The binder covered a patch of a DsrE family protein where loops rich in charged residues run alongside hydrophobic side chains from neighbouring strands and helices.

Target sequence: MKVAYVISSDNSRKILRDMIIPQLEQGIHGAEVVGMFFVFDNTFMLLEGTEIGERLSALHEKTGMVLLACDQCAIEREIQDRLVSGAAIGCFPILYPTLGSAGAEQIITL

Starting nanobody (VHH): EVQLVESGGGVVQPGGSLRLSCAASGFPIRSRSMYWYRQAAGIERELIARISWIDLLDYVDSVKGRFTISRDNSENTMYLQMNSLRAEDTGLYYCAKLKQMYIFGKEFIWGQGTLVTVSS

Computed backbone of the complex, before any changes:
């Protein structure tokens, strides 16, 4: 099953760091994650040099998983030019075609 | 107003050295990712070197060990030291500031370029 995550809550960081990312690195997550979309302060997780951001960047290199930050959120925080390799900014109109092309079957909000 | 002005290009023989400068104004260079690109005749601009906002360094394989990117935050200037120059290094050298990272590509603010010619 191909899934995408919307990363929207304060708890999302711990879920990603402690559960999803380690499971993806070990190949035991049980779903193919085709993309992640980060909103509000969660966009900081994609900053170059951060633990979570660099691990996601490595997963992107390995699998082609889309890493997308909300463009308004990233620009407002002045990080639109400081993201890890493989991450990009975009908006909901860009998100939907991108996930569709990647074959997402379920979108799960965290 | 953000501006990037390259200098230091010229004519040099194979095996020679040049140091390119990119003087930045309108922003502190230390806080941003900065890039060197070059464009040979009939070819699209190619990435040569990057220095990230956290000082991570990246080089294209063809210049590794020969070129060094650096910056001097007190002068607000980025440099490209080019050693062991070859004929294929001939081209217009641009510095660039990353503006934003869209999914369809990175958007840059460009300098005007400085010409490097490697010939005997």
């Amino acid at each position: 099953m191909k899934v995408a995550y919307v990363i929207s809550s304060d708890n999302s960081r711990k879920i990603l760091r402690d559960m999803i990312i380690p499971q993806l690195e070990q190949g035991i997550h049980g779903a193919e994650v085709v993309g992640m979309f980060f909103v509000f302060d969660n966009t900081f997780m994609l900053l170059e040099g951060t633990e979570i951001g660099e691990r996601l960047s490595a997963l992107h290199e390995k699998t082609g998983m889309v890493l997308l930050a909300c463009d308004q959120c990233a620009i407002e925080r002045e990080i639109q030019d400081r993201l890890v390799s493989g991450a990009a900014i975009g908006c909901f109109p860009i998100l939907y075609p991108t996930l569709g092309s990647a074959g997402a079957e379920q979108i799960i909000t965290l | 107003e953000v501006q990037l002005v390259e200098s230091g290009g010229g004519v040099v023989q194979p095996g020679g050295s040049l140091r390119l400068s990119c003087a930045a104004s309108g922003f502190p260079i230390r806080s941003r990712s900065m890039y060197w690109y070059r464009q040979a005749a009939g070819i699209e601009r190619e990435l040569i070197a990057r220095i990230s906002w956290i000082d991570l360094l990246d080089y294209v394989d063809s210049v590794k060990g020969r070129f060094t990117i650096s910056r001097d935050n007190s002068e607000n200037t980025m440099y490209l030291q080019m050693n062991s120059l070859r004929a294929e290094d001939t081209g217009l050298y641009y510095c660039a500031k990353l503006k934003q990272m869209y999914i369809f590509g990175k958007e840059f603010i460009w300098g005007q370029g400085t010409l490097v010619t490697v010939s005997s």

All structures and binding changes described here were computed, and none was measured at the bench. Residues are numbered sequentially along each chain, without an antibody numbering scheme. Each round edited the best binder so far, called the template.

## Round 1

R50Y+I54R+L98V altered R50, which formed a salt bridge with target E48, I54, which lay against the same glutamate, and L98, which rested on target D81. The variant behaved in the prediction as a compromised binder. No reliable pose emerged, so contacts could not explain the loss.

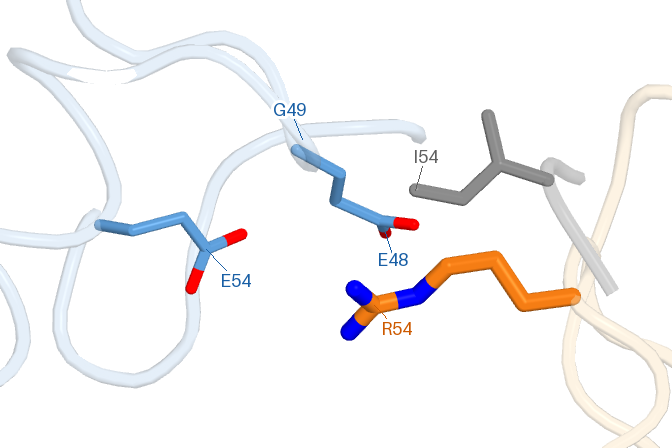
I54R is shown with target E48, G49 and E54, with the old side chain gray, the new one orange and target residues blue. Each close-up shows one of several predicted models, with close polar atoms joined by dashes; a bond that most other predictions lack is treated as absent in the text.

## Round 2

S52K+M101F+Y102F spanned CDR2 and CDR3. S52 grazed target E48, and Y102 leaned on target I89. M101 nestled against target D81 and L83 and made backbone hydrogen bonds with Q80 and I89. After these edits, the binder showed a large loss in predicted affinity. It could not be placed with confidence, and no single edit could be blamed.

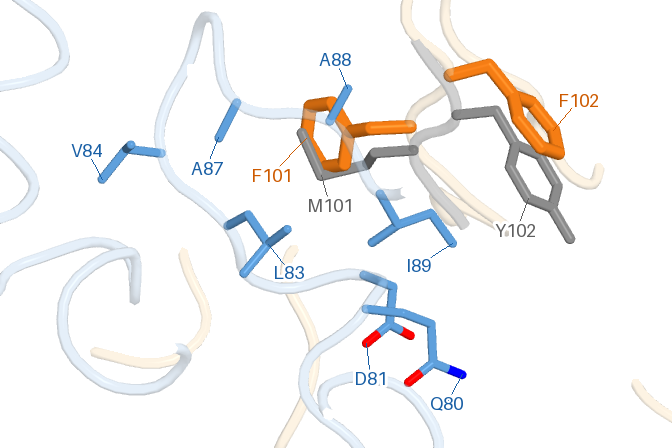
M101F+Y102F is shown with target Q80, D81, L83 and I89.

## Round 3

S52N changed only the serine at the edge of target E48. My read of the prediction was a probable large loss in affinity. The pose was again uncertain, but both larger replacements had fared badly, suggesting little room at this position.

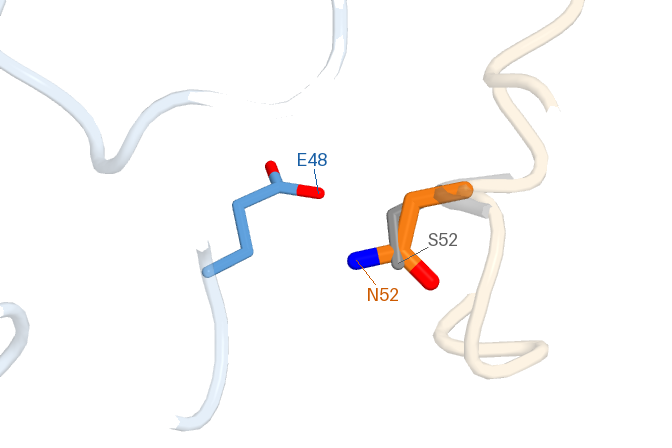
S52N is shown with target E48.

## Round 4

L56R replaced a CDR2 leucine lying against target E48. If tested, the variant was expected to come out ahead, and it became the template. R56 kept that packing and added salt bridges to target E48 and E54. Binder S52 gained a hydrogen bond to E48, while binder K97 lost its salt bridge to target D81. A long cationic side chain probably suited the two carboxylates better than leucine had.

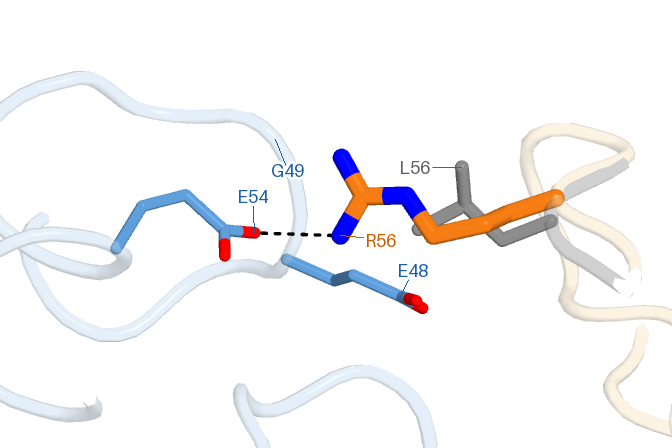
L56R is shown with target E48, G49 and E54.

## Round 5

K99L+I103L+F104W changed CDR3. K99 skimmed target Q80 and D81, and F104 had no steady partner. I103 sat against target L68 and A88, with a backbone hydrogen bond to I89. What followed for predicted binding was enhancement, and all three edits were carried forward. L103 kept the packing without the hydrogen bond, L99 stayed peripheral and W104 made no lasting contact, leaving the gain unexplained.

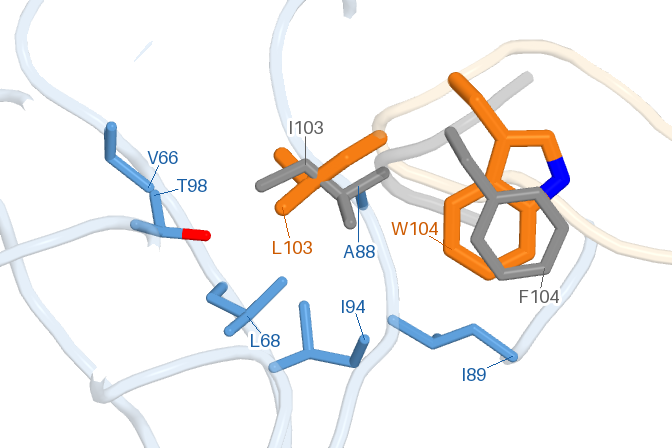
I103L+F104W is shown with target L68, A88, I89 and I94.

## Round 6

R50Q+R56Y+L103I replaced both arginines paired with target E48, of which R56 also reached target E54, and the leucine on target L68 and A88. The variant behaved as a severely compromised binder in the model. Q50 lost contact and Y56 kept only packing on E48, although I103 restored the backbone bond to target I89. Losing the salt bridges was the likeliest cause.

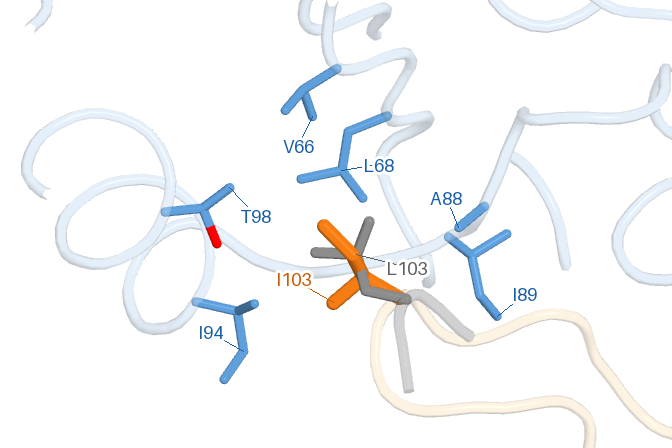
L103I is shown with target L68, A88 and I89.

## Round 7

I54R, now alone, replaced the isoleucine resting on target E48. After the edit, the binder showed a loss in computed affinity relative to the template. R54 lay against target E48 and G49 but formed no salt bridge. Positive charge near this acidic loop apparently needed the geometry to pair with a carboxylate.

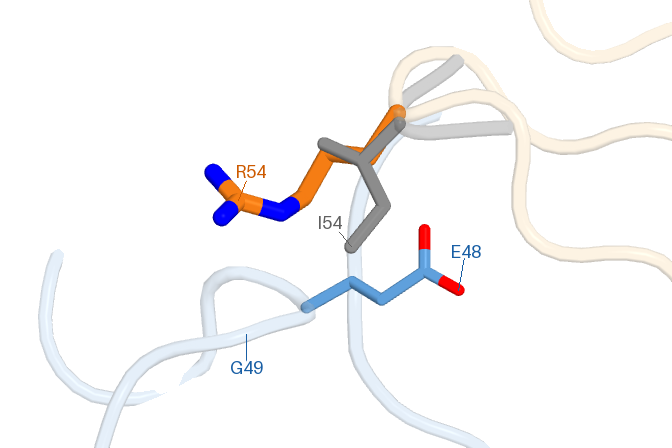
I54R is shown with target E48 and G49.

## Round 8

I54H put a ring in place of that same isoleucine beside target E48. I read the prediction as a probable steep drop in affinity. H54 still touched E48, but binder S52 lost its hydrogen bond there, and binder R56 lost its E48 packing and its bridge to target E54. New contacts from binder R32 to target E78 and binder Q100 to target I89 did not compensate. The ring may have displaced its CDR2 neighbours.

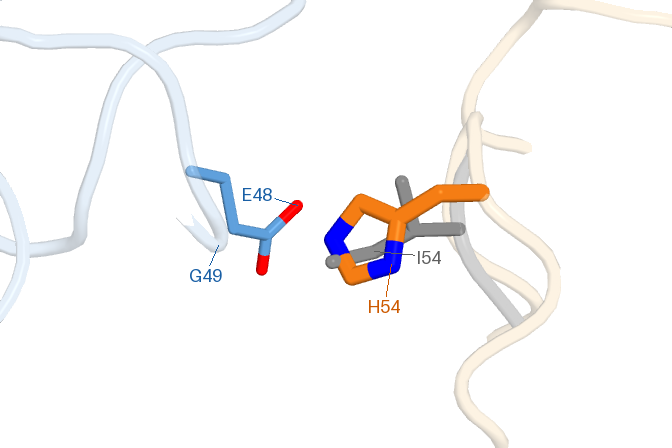
I54H is shown with target E48 and G49.

## Round 9

R32N+Q100R+L103I involved CDR1 and CDR3. R32 bridged to target D81 but sat near the like charge of target R82. Q100 lay on target Q80, and L103 on target L68 and A88. The variant was predicted to finish ahead in a test, and it became the template.

N32 only brushed D81, R100 kept the Q80 contact, and I103 regained the backbone bond to target I89. Relief of repulsion or the restored bond could have helped, but the edits were not separated.

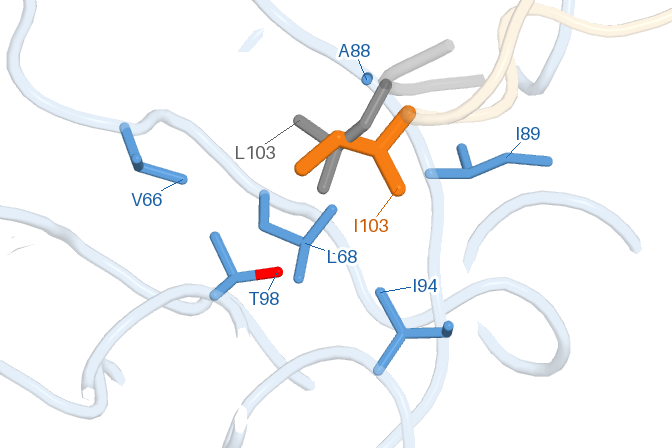
L103I is shown with target L68, A88 and I89.

## Round 10

The binder was changed by N32R+W53S+R56K. N32 grazed target D81, and R56 bridged target E48 and E54. W53 lay across target L47 and R82, hydrogen bonding to E48 and the R82 backbone. What followed for modelled binding was severe impairment.

S53 still bonded to E48 and touched R82 but no longer reached L47. K56 held no steady contact, and R32 again approached R82. Binder S31 and S52 lost their hydrogen bonds, though K97 regained its bridge to target D81. A loosened CDR2 grip probably contributed.

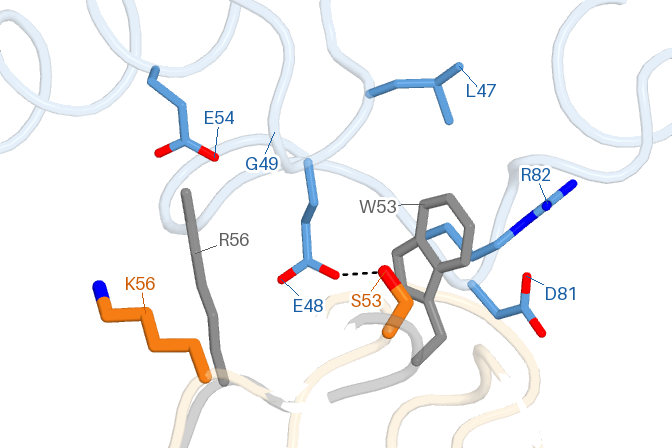
W53S+R56K is shown with target L47, E48, E54 and R82.

## Round 11

W53S+R56K+R100G removed the same tryptophan and arginine from around target E48, plus the side chain resting on target Q80. The variant behaved as a weaker binder in the prediction. S53 and K56 repeated their round 10 contacts, and G100 only skimmed target Q80 and D81. Lysine kept the charge without the salt bridges, suggesting that arginine's reach and broad guanidinium group mattered.

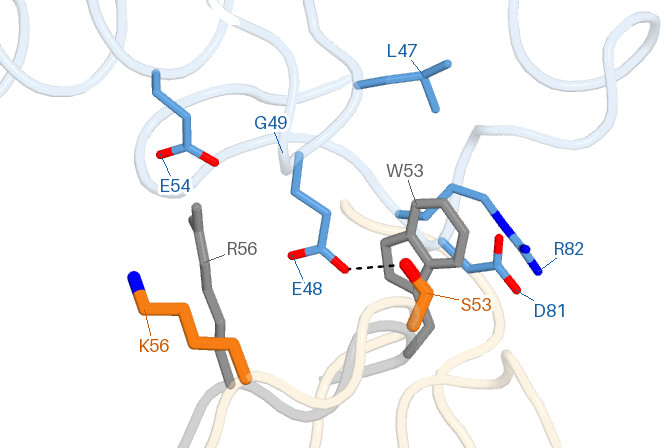
W53S+R56K is shown with target L47, E48, E54 and R82.

## Round 12

M101E replaced the methionine that lay against target D81 and L83 and paired its backbone with Q80 and I89. After this edit, predicted affinity fell below the template's. E101 kept only the I89 bond, and binder I103 came away from target A88. A carboxylate was probably ill suited to a spot between an aspartate and a leucine.

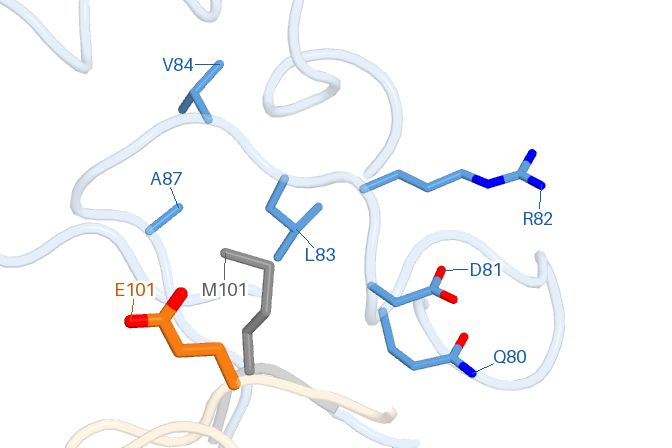
M101E is shown with target Q80, D81 and L83.

## Round 13

M101R put the opposite charge where methionine met target D81 and L83. My read was a probable large loss in computed affinity. R101 bonded to the backbone of target V84 and A87 but gave up the packing and the Q80 bond. Binder I103 again left target A88, while K97 bridged to target D81. The site seemed to favor fit over charge of either sign.

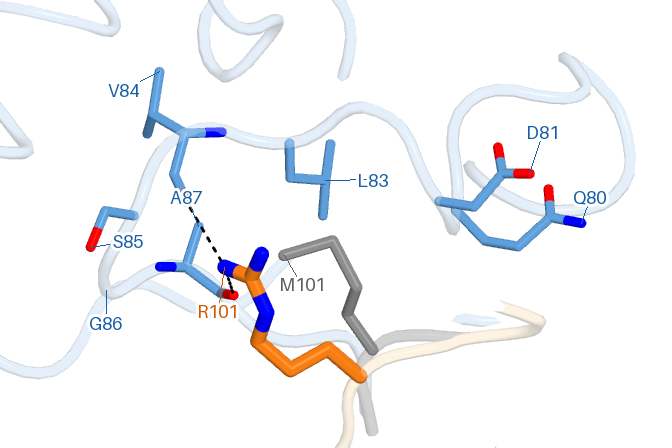
M101R is shown with target D81, L83, V84 and A87.

## Round 14

N32L+R56K+L98V altered N32, which grazed target D81, L98, which rested on it, and R56, which bridged target E48 and E54. If tested, the variant was expected to come out far behind the template. V98 kept its packing, L32 stayed marginal and binder W53 settled against E48. K56 lost both salt bridges, however, and binder S52 its hydrogen bond. R56K was the likeliest cause, though it was not isolated.

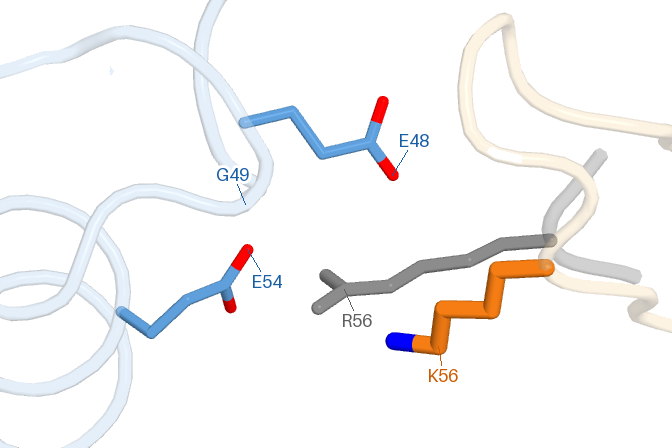
R56K is shown with target E48, G49 and E54.

## Round 15

I54T+R100A+M101Q changed the residues lying on target E48, on Q80, and on D81 and L83, respectively. What followed for predicted binding was essentially no net effect, and the template stayed. T54 hydrogen bonded to E48, and A100 still touched Q80. Q101 kept methionine's contacts and added hydrogen bonds to the backbone of target R82 and L83. Being neutral, unbranched and similar in length, glutamine plausibly filled the same space, though the edits could have offset one another.

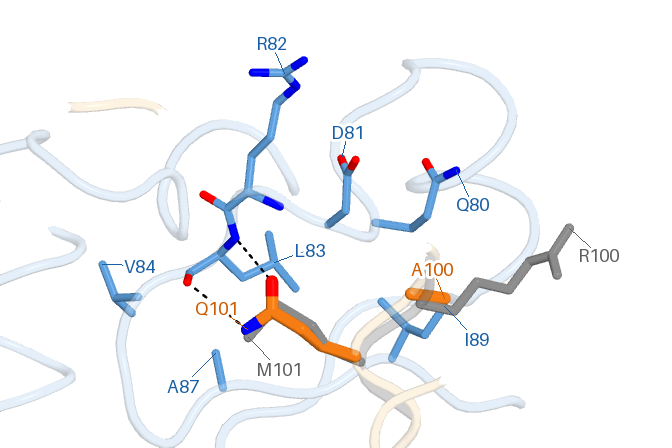
R100A+M101Q is shown with target Q80, D81, R82 and L83.

## Round 16

M101K exchanged the methionine on target D81 and L83 for another flexible chain. The variant behaved as a much poorer binder in the model. K101 kept both backbone bonds and reached the backbone of target A87, but its packing vanished, as did that of binder I103 on target A88. The charged tip probably sought polar partners at the expense of fit.

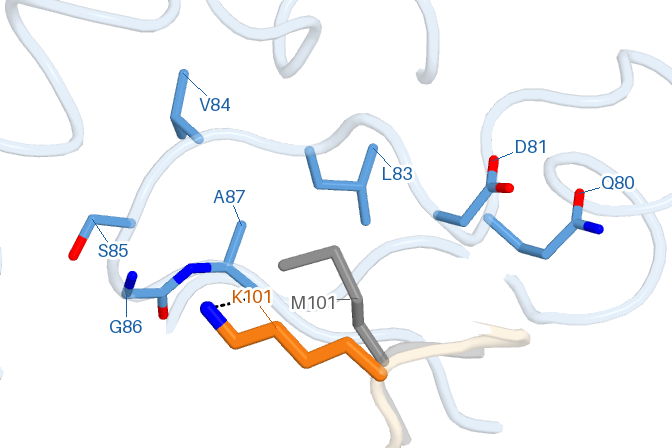
M101K is shown with target D81, L83 and A87.

## The resulting design

The best design was the round 9 template, predicted to bind far better than the start. It carried R32N+L56R+K99L+Q100R+F104W, and in its confidently modelled complex W104 rested against target I94.

Final sequence: EVQLVESGGGVVQPGGSLRLSCAASGFPIRSNSMYWYRQAAGIERELIARISWIDRLDYVDSVKGRFTISRDNSENTMYLQMNSLRAEDTGLYYCAKLLRMYIWGKEFIWGQGTLVTVSS

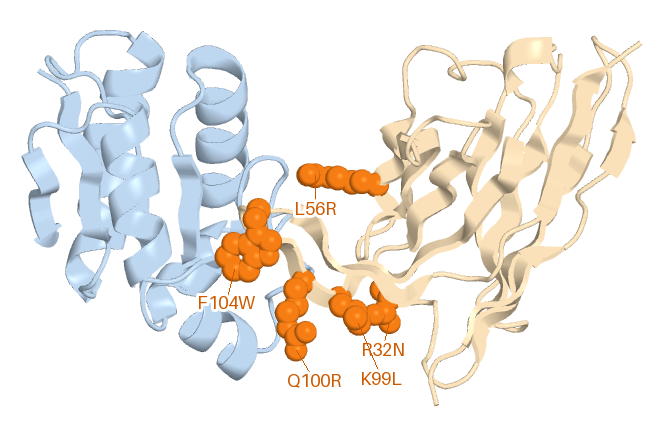
The whole complex is shown with the target pale blue, the binder pale orange and side chains that differ from the start as orange spheres.

## What this target wants

The predictions favored a CDR2 built around target E48. That meant arginines at binder positions 50 and 56, the latter also reaching target E54, a small serine at 52, tryptophan at 53 across target L47 and R82, and isoleucine or perhaps threonine at 54. Support for R50 and W53 came only from combined edits.

In CDR3, they favored methionine or possibly glutamine at 101 against target D81 and L83, an aliphatic residue at 103 on target L68 and A88, and backbone pairing with target Q80 and I89. They disfavored charge at binder position 101, larger residues at 52, arginine or histidine at 54, and every combination that gave up the arginine at 56.